# Tuning an antibody Fv against a GIY-YIG domain-containing protein

The target is a GIY-YIG domain-containing protein from the Parcubacteria group, possibly just one domain of it: MAYLYILKTSKNTYYVGSTNDIEQRLSYHQSGKVKSTKDKLPVTLVFKEYYKTKAEAQLKEYKLKRWKSKRMLEGVIKQGPIVQNP

The starting Fv, with VH and VL each numbered sequentially, is: VH: QVQLQESGPGLVKPSETLSLTCTVSGGSISNYFWSWIRQPPGKGLEWIGYIDYSESTDYNPSLRSRVTISVDTSKNQFSLKLSSVTAADTAVYYCARLYVQPILLYEYFDIWGQGTMVTVSS VL: DIQMTQSPSSLSASVGDRVTITCQASQDIFKPVNWYQQKPGKAPKLLIYDASNLHTGVPSRFSGSGSGTDFTFTISSLQPEDIATYYCQQTFDEYFTFGLGTKVDIK

Every structure here, and every verdict on whether binding rises, falls or stays put, comes from computation rather than measurement.

## VH Y99F

The first mutant removes the hydroxyl from VH Tyr99 in CDR-H3. The starting design can't be placed reliably on the target, so this residue's contacts are unknown. With Y99F introduced, predicted affinity holds steady. The mutant is just as hard to place, and the starting design remains the parent sequence.

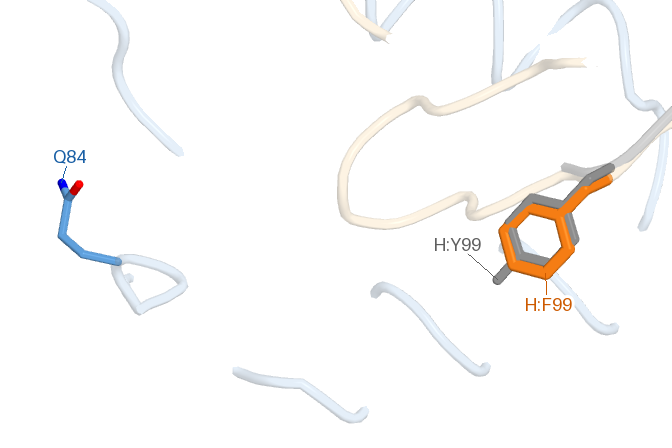
VH Y99F with target Gln84, showing the old side chain in gray, the new one in orange and the target in blue. These views use one predicted model apiece and draw its polar contacts as dashes; the discussion ignores those that don't recur across predictions.

## VH F33L

This substitution trades the aromatic ring of VH Phe33, in CDR-H1, for a smaller hydrophobic side chain. Basically, F33L leaves predicted binding where it was. No dependable binding mode emerges, and the phenylalanine stays.

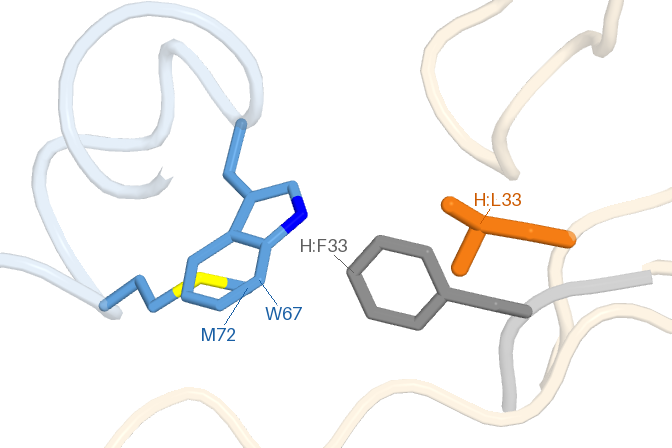
VH F33L with target Trp67 and Met72.

## VH L105K

Here a positive charge replaces hydrophobic VH Leu105 in CDR-H3. Should the binder carry L105K, its affinity is expected to fall. There are no trustworthy contacts to explain the drop, though the target is rich in lysine and may not welcome another. The substitution is discarded.

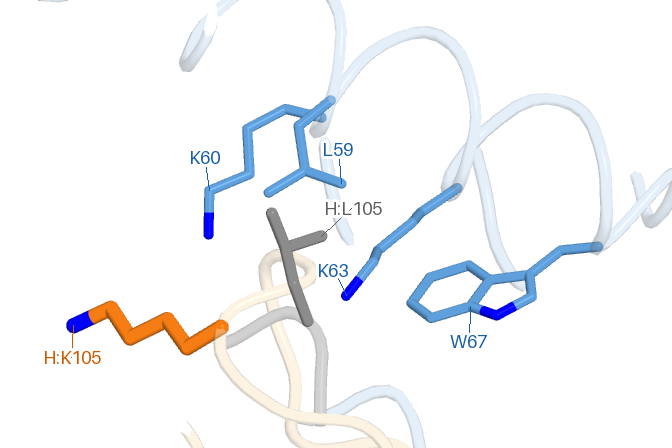
VH L105K with target Leu59, Lys60, Lys63 and Trp67.

## VL D93Q

In CDR-L3, acidic VL Asp93 becomes a longer, neutral glutamine. The D93Q form is predicted to perform on a par with the parent sequence. Removing the charge doesn't settle the Fv onto the target, and the mutant is set aside.

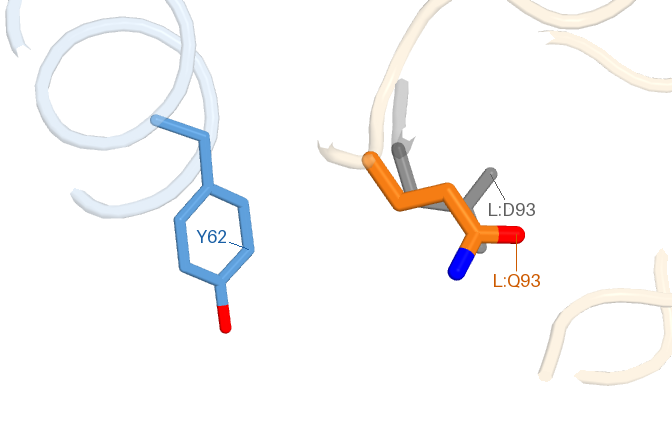
VL D93Q with target Tyr62.

## VH P102W

VH Pro102, which constrains the CDR-H3 backbone, gives way to a bulky tryptophan. With P102W introduced, computed affinity is about the same. Both versions dock uncertainly, so the tie says little about the room available here. Proline stays.

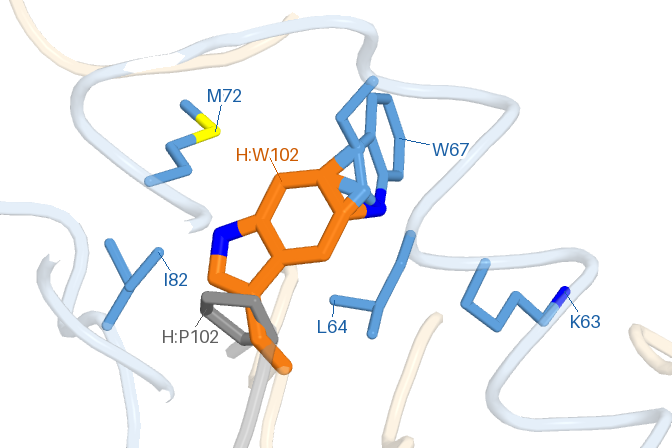
VH P102W with target Lys63, Leu64, Trp67, Met72 and Ile82.

## VH T57W

This mutant puts tryptophan in place of small, polar VH Thr57 in CDR-H2. Basically, T57W moves predicted binding neither up nor down. The extra aromatic surface brings no convincing complex, and the parent sequence is unchanged.

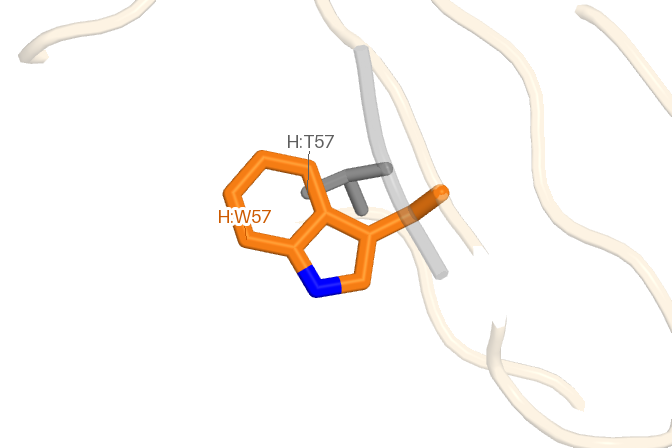
VH T57W, with no target residue close enough to draw.

## VL F30R

In CDR-L1, aromatic VL Phe30 becomes a positively charged arginine. Should the binder carry F30R, the prediction is weaker binding. Lost hydrophobic surface or added charge could be responsible, but the structures are too uncertain to say. Phenylalanine is retained.

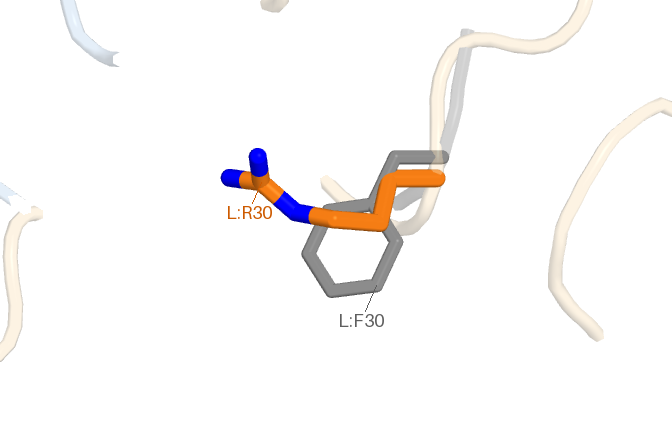
VL F30R, with the old binder laid onto the new pose and no target residue close enough to draw.

## VL E94M

Methionine replaces VL Glu94 in CDR-L3, swapping an acid for a flexible nonpolar chain. The E94M form is modelled as binding about as well as the parent sequence. Its position on the target is still unresolved, and it isn't carried forward.

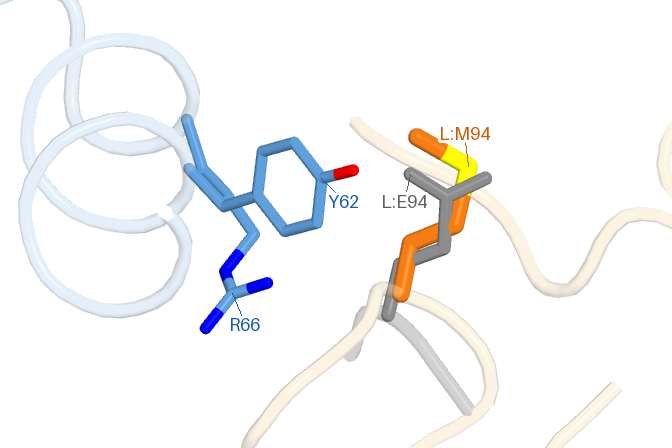
VL E94M with target Tyr62 and Arg66.

## VH E107I

Another acid, VH Glu107 in CDR-H3, becomes a branched, hydrophobic isoleucine. With E107I introduced, predicted affinity falls. A negative charge plausibly suits this basic target, although there are no reliable contacts to confirm that. Glutamate stays.

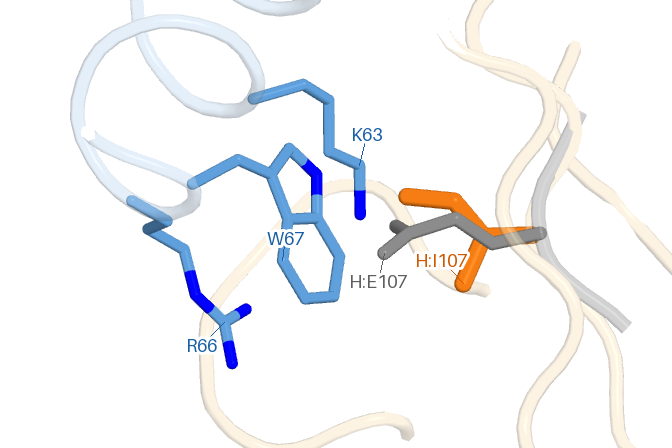
VH E107I with target Lys63, Arg66 and Trp67.

## VH D52Q

This substitution lengthens and neutralizes VH Asp52 in CDR-H2, another residue with no established partner. Basically, D52Q pushes predicted binding upward, and the Fv now takes up a well-defined position on the target.

VH Gln52 hydrogen-bonds to the backbone of target Trp67, where a helix gives way to a loop. Glutamine reaches farther than aspartate and can donate a hydrogen bond as well as accept one, which may be what anchors the complex. This mutant becomes the parent sequence.

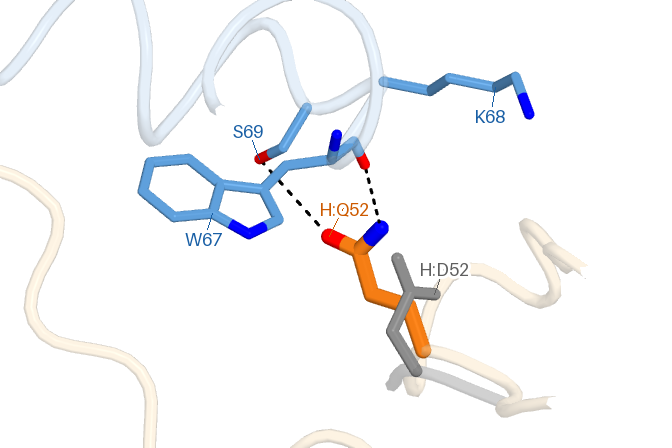
VH D52Q with target Trp67, Lys68 and Ser69.

## VH L105R

In the new parent sequence, VH Leu105 nestles against target Leu59, Lys60, Lys63 and Trp67. This mutant makes it an arginine. Should the binder carry L105R, its affinity is expected to fall sharply.

The defined binding mode disappears. Leucine suits a patch built from nonpolar side chains and the hydrocarbon stems of lysines, whereas a positive charge would probably be repelled by the lysine tips. That reading also fits L105K. Leucine stays.

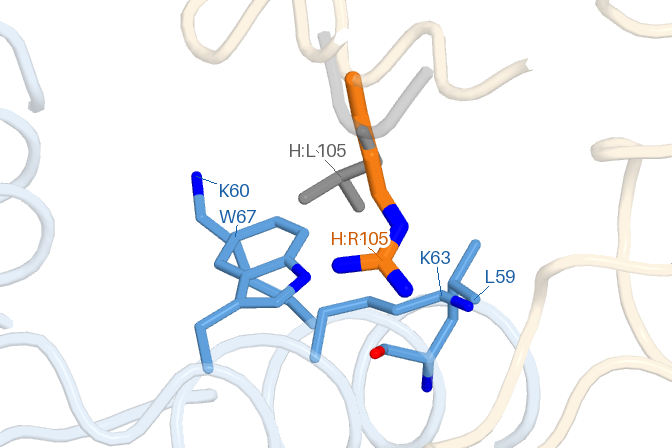
VH L105R laid onto the earlier design's pose, with target Leu59, Lys60, Lys63 and Trp67.

## VL D93R

VL Asp93 makes a backbone hydrogen bond to target Arg66, and this substitution reverses its charge. The D93R form is predicted to outperform the parent sequence.

VL Arg93 lies against target Tyr62, and the Fv shifts. VH Asn31 gains a hydrogen bond to target Arg71, VH Tyr53 settles against that same arginine, and VH Pro102 reaches target Val76. Meanwhile VL Asp28, Pro32 and Phe92 lose touch with target Ala55, Leu59 and Gln58, respectively.

Arginine often pairs well with aromatic rings, so the gain may come from that contact, from the shift, or both. Simply removing the acid did nothing in D93Q, though that was in an undocked background. D93R is carried forward.

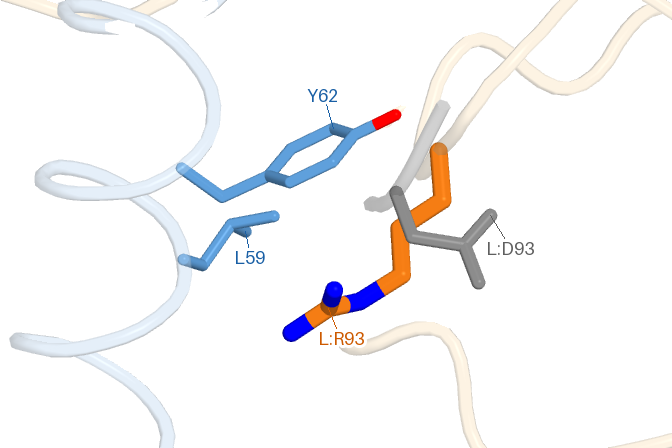
VL D93R with target Leu59 and Tyr62.

## VH E107V

VH Glu107 forms a salt bridge with target Lys63, and both hydrogen-bonds to and rests against target Trp67. With E107V introduced, predicted affinity drops steeply.

The Fv can no longer be placed with confidence. Valine offers neither a charge nor a side-chain hydrogen bond, and the same is true of the isoleucine tried earlier. Both results suggest that this site needs glutamate's polar chemistry, so it is kept.

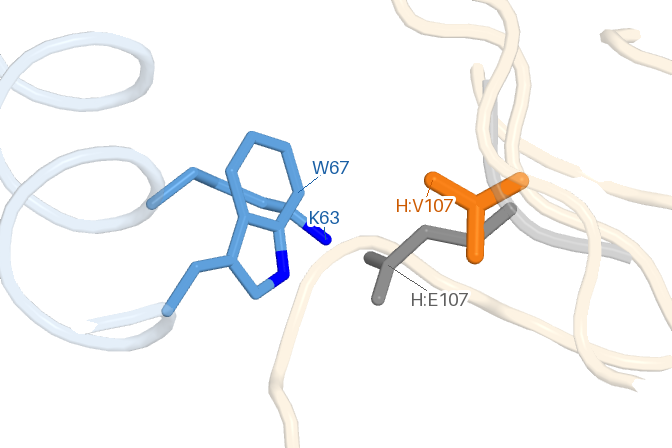
VH E107V laid onto the earlier design's pose, with target Lys63 and Trp67.

## VH P102L

VH Pro102 sits on a hydrophobic patch formed by target Trp67, Met72 and Val76. This mutant puts leucine there. Basically, P102L sends predicted binding far downward.

The complex loses its clear geometry even though leucine is also nonpolar, so proline's compact shape or its hold on the loop probably matters. P102W may have tied only because that parent sequence had no settled interface to lose. Proline is retained.

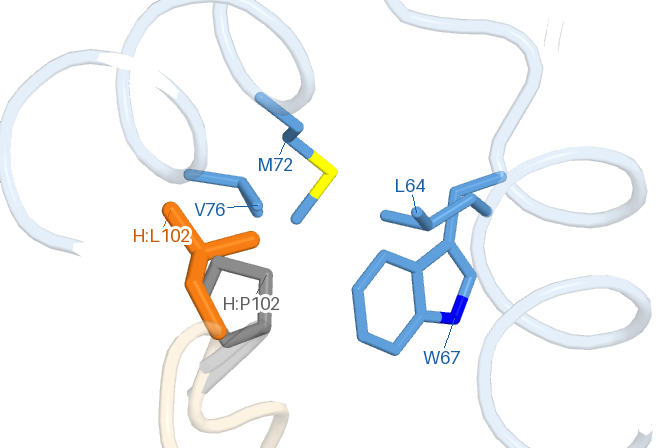
VH P102L with target Leu64, Trp67, Met72 and Val76.

## VL T91E

VL Thr91, in CDR-L3, makes a backbone hydrogen bond to target Lys63. This substitution puts an acid beside that lysine. Should the binder carry T91E, its affinity is predicted to decline.

VL Glu91 does lie against Lys63 and form a salt bridge with it, along with a backbone hydrogen bond to target Arg66. But the Fv shifts, breaking the VH Asn31 hydrogen bond to target Arg71, the VH Asp58 salt bridge to Arg66 and the VH Ile103 backbone bond to target Lys60. The local gain seems to cost too much elsewhere, and threonine stays.

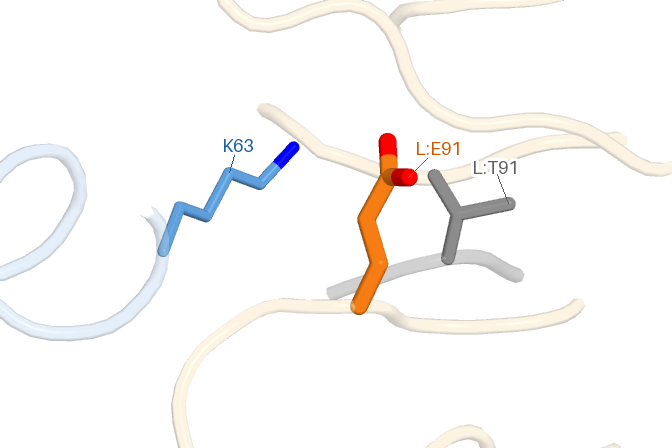
VL T91E with target Lys63.

## VL F92S

Next door, VL Phe92 leans on target Leu59 and makes a backbone hydrogen bond to target Lys63. This mutant shrinks it to serine. The F92S form is modelled as binding better than the parent sequence.

VL Ser92 only grazes target Leu59, Tyr62 and Lys63, but other residues gain. VL Pro32 returns to Leu59, VL Thr91 gains a hydrogen bond to Lys63, and VH Leu105 adds a backbone bond to that lysine. The VH Asp58 salt bridge to target Arg66 is lost. Removing the ring probably lets the surrounding loops fit more snugly against the helix. F92S joins the parent sequence.

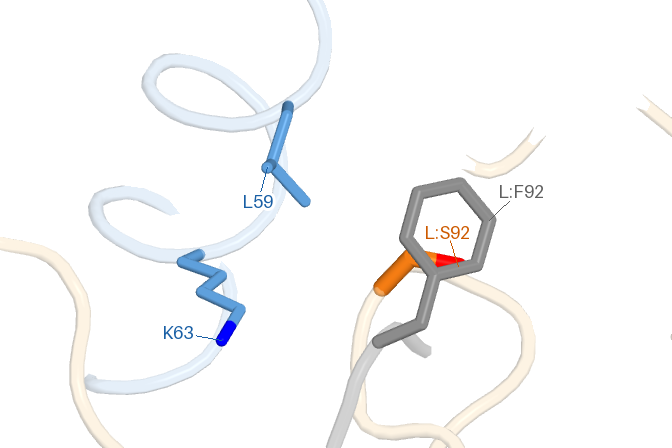
VL F92S with target Leu59 and Lys63.

## VL P32Q

VL Pro32, in CDR-L1, rests against target Leu59 and here becomes glutamine. With P32Q introduced, computed affinity rises.

VL Gln32 keeps the Leu59 contact and adds a hydrogen bond to target Lys63, while VL Thr91 gives up the one it had just gained. VL Phe30 also comes to lie against target Ala55 and Leu59. Glutamine likely suits this spot because its stem can cover the leucine while its amide meets the lysine, and losing proline may help the loop adjust. The substitution is kept.

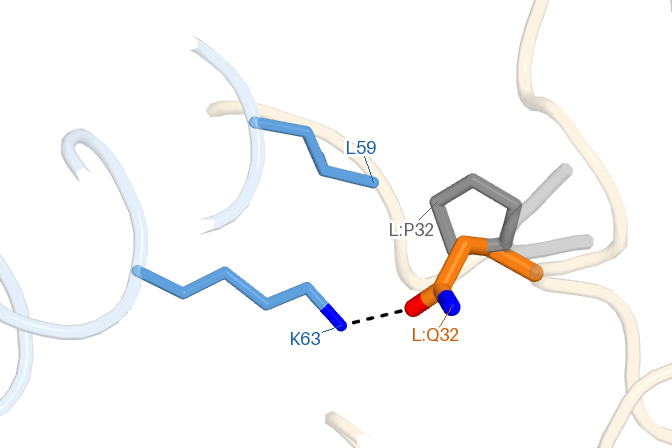
VL P32Q with target Leu59 and Lys63.

## The resulting Fv

The best design combines VH D52Q with VL P32Q + F92S + D93R. It has a confidently modelled interface and is predicted to bind far better than the starting design.

Its sequence is: VH: QVQLQESGPGLVKPSETLSLTCTVSGGSISNYFWSWIRQPPGKGLEWIGYIQYSESTDYNPSLRSRVTISVDTSKNQFSLKLSSVTAADTAVYYCARLYVQPILLYEYFDIWGQGTMVTVSS VL: DIQMTQSPSSLSASVGDRVTITCQASQDIFKQVNWYQQKPGKAPKLLIYDASNLHTGVPSRFSGSGSGTDFTFTISSLQPEDIATYYCQQTSREYFTFGLGTKVDIK

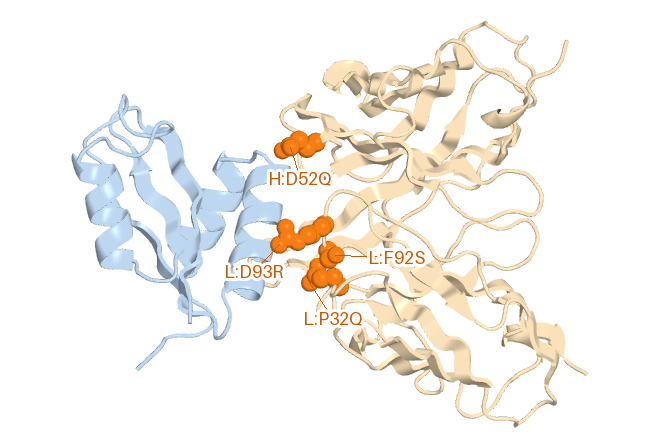
The whole final complex, with the target in pale blue, the binder in pale orange and side chains that differ from the start as orange spheres.

## What this target wants

The predictions favor a CDR-H3 that covers the largely helical surface around target Lys63 and Trp67 with nonpolar side chains and a well-placed acid. VH Pro102 sits on target Trp67, Met72 and Val76, while VH Leu105 covers target Leu59, Lys60, Lys63 and Trp67. VH Glu107 forms salt bridges with target Lys63 and Arg66 and hydrogen-bonds to Trp67. VH Phe33 and Val100 add nonpolar contact with Trp67 and Met72, and VH Ile103 and Leu104 extend the interface to target Ile82.

Around that core, the models favor long polar side chains: VH Gln52 for the backbone of target Trp67, VL Gln32 for target Leu59 and Lys63, and VL Arg93 for target Tyr62. VH Asn31 and Tyr53 hold the edge at target Arg71 and Ser69. VL position 92 does better with small serine than with phenylalanine, while VL Phe30 supplies a ring against target Ala55, Glu56 and Leu59.

The predictions argue against a positive charge at VH 105 or VL 30, a branched hydrophobe at VH 107, leucine at VH 102 and glutamate at VL 91. Even on this basic surface, a new salt bridge may not pay if the Fv gives up other contacts to make it.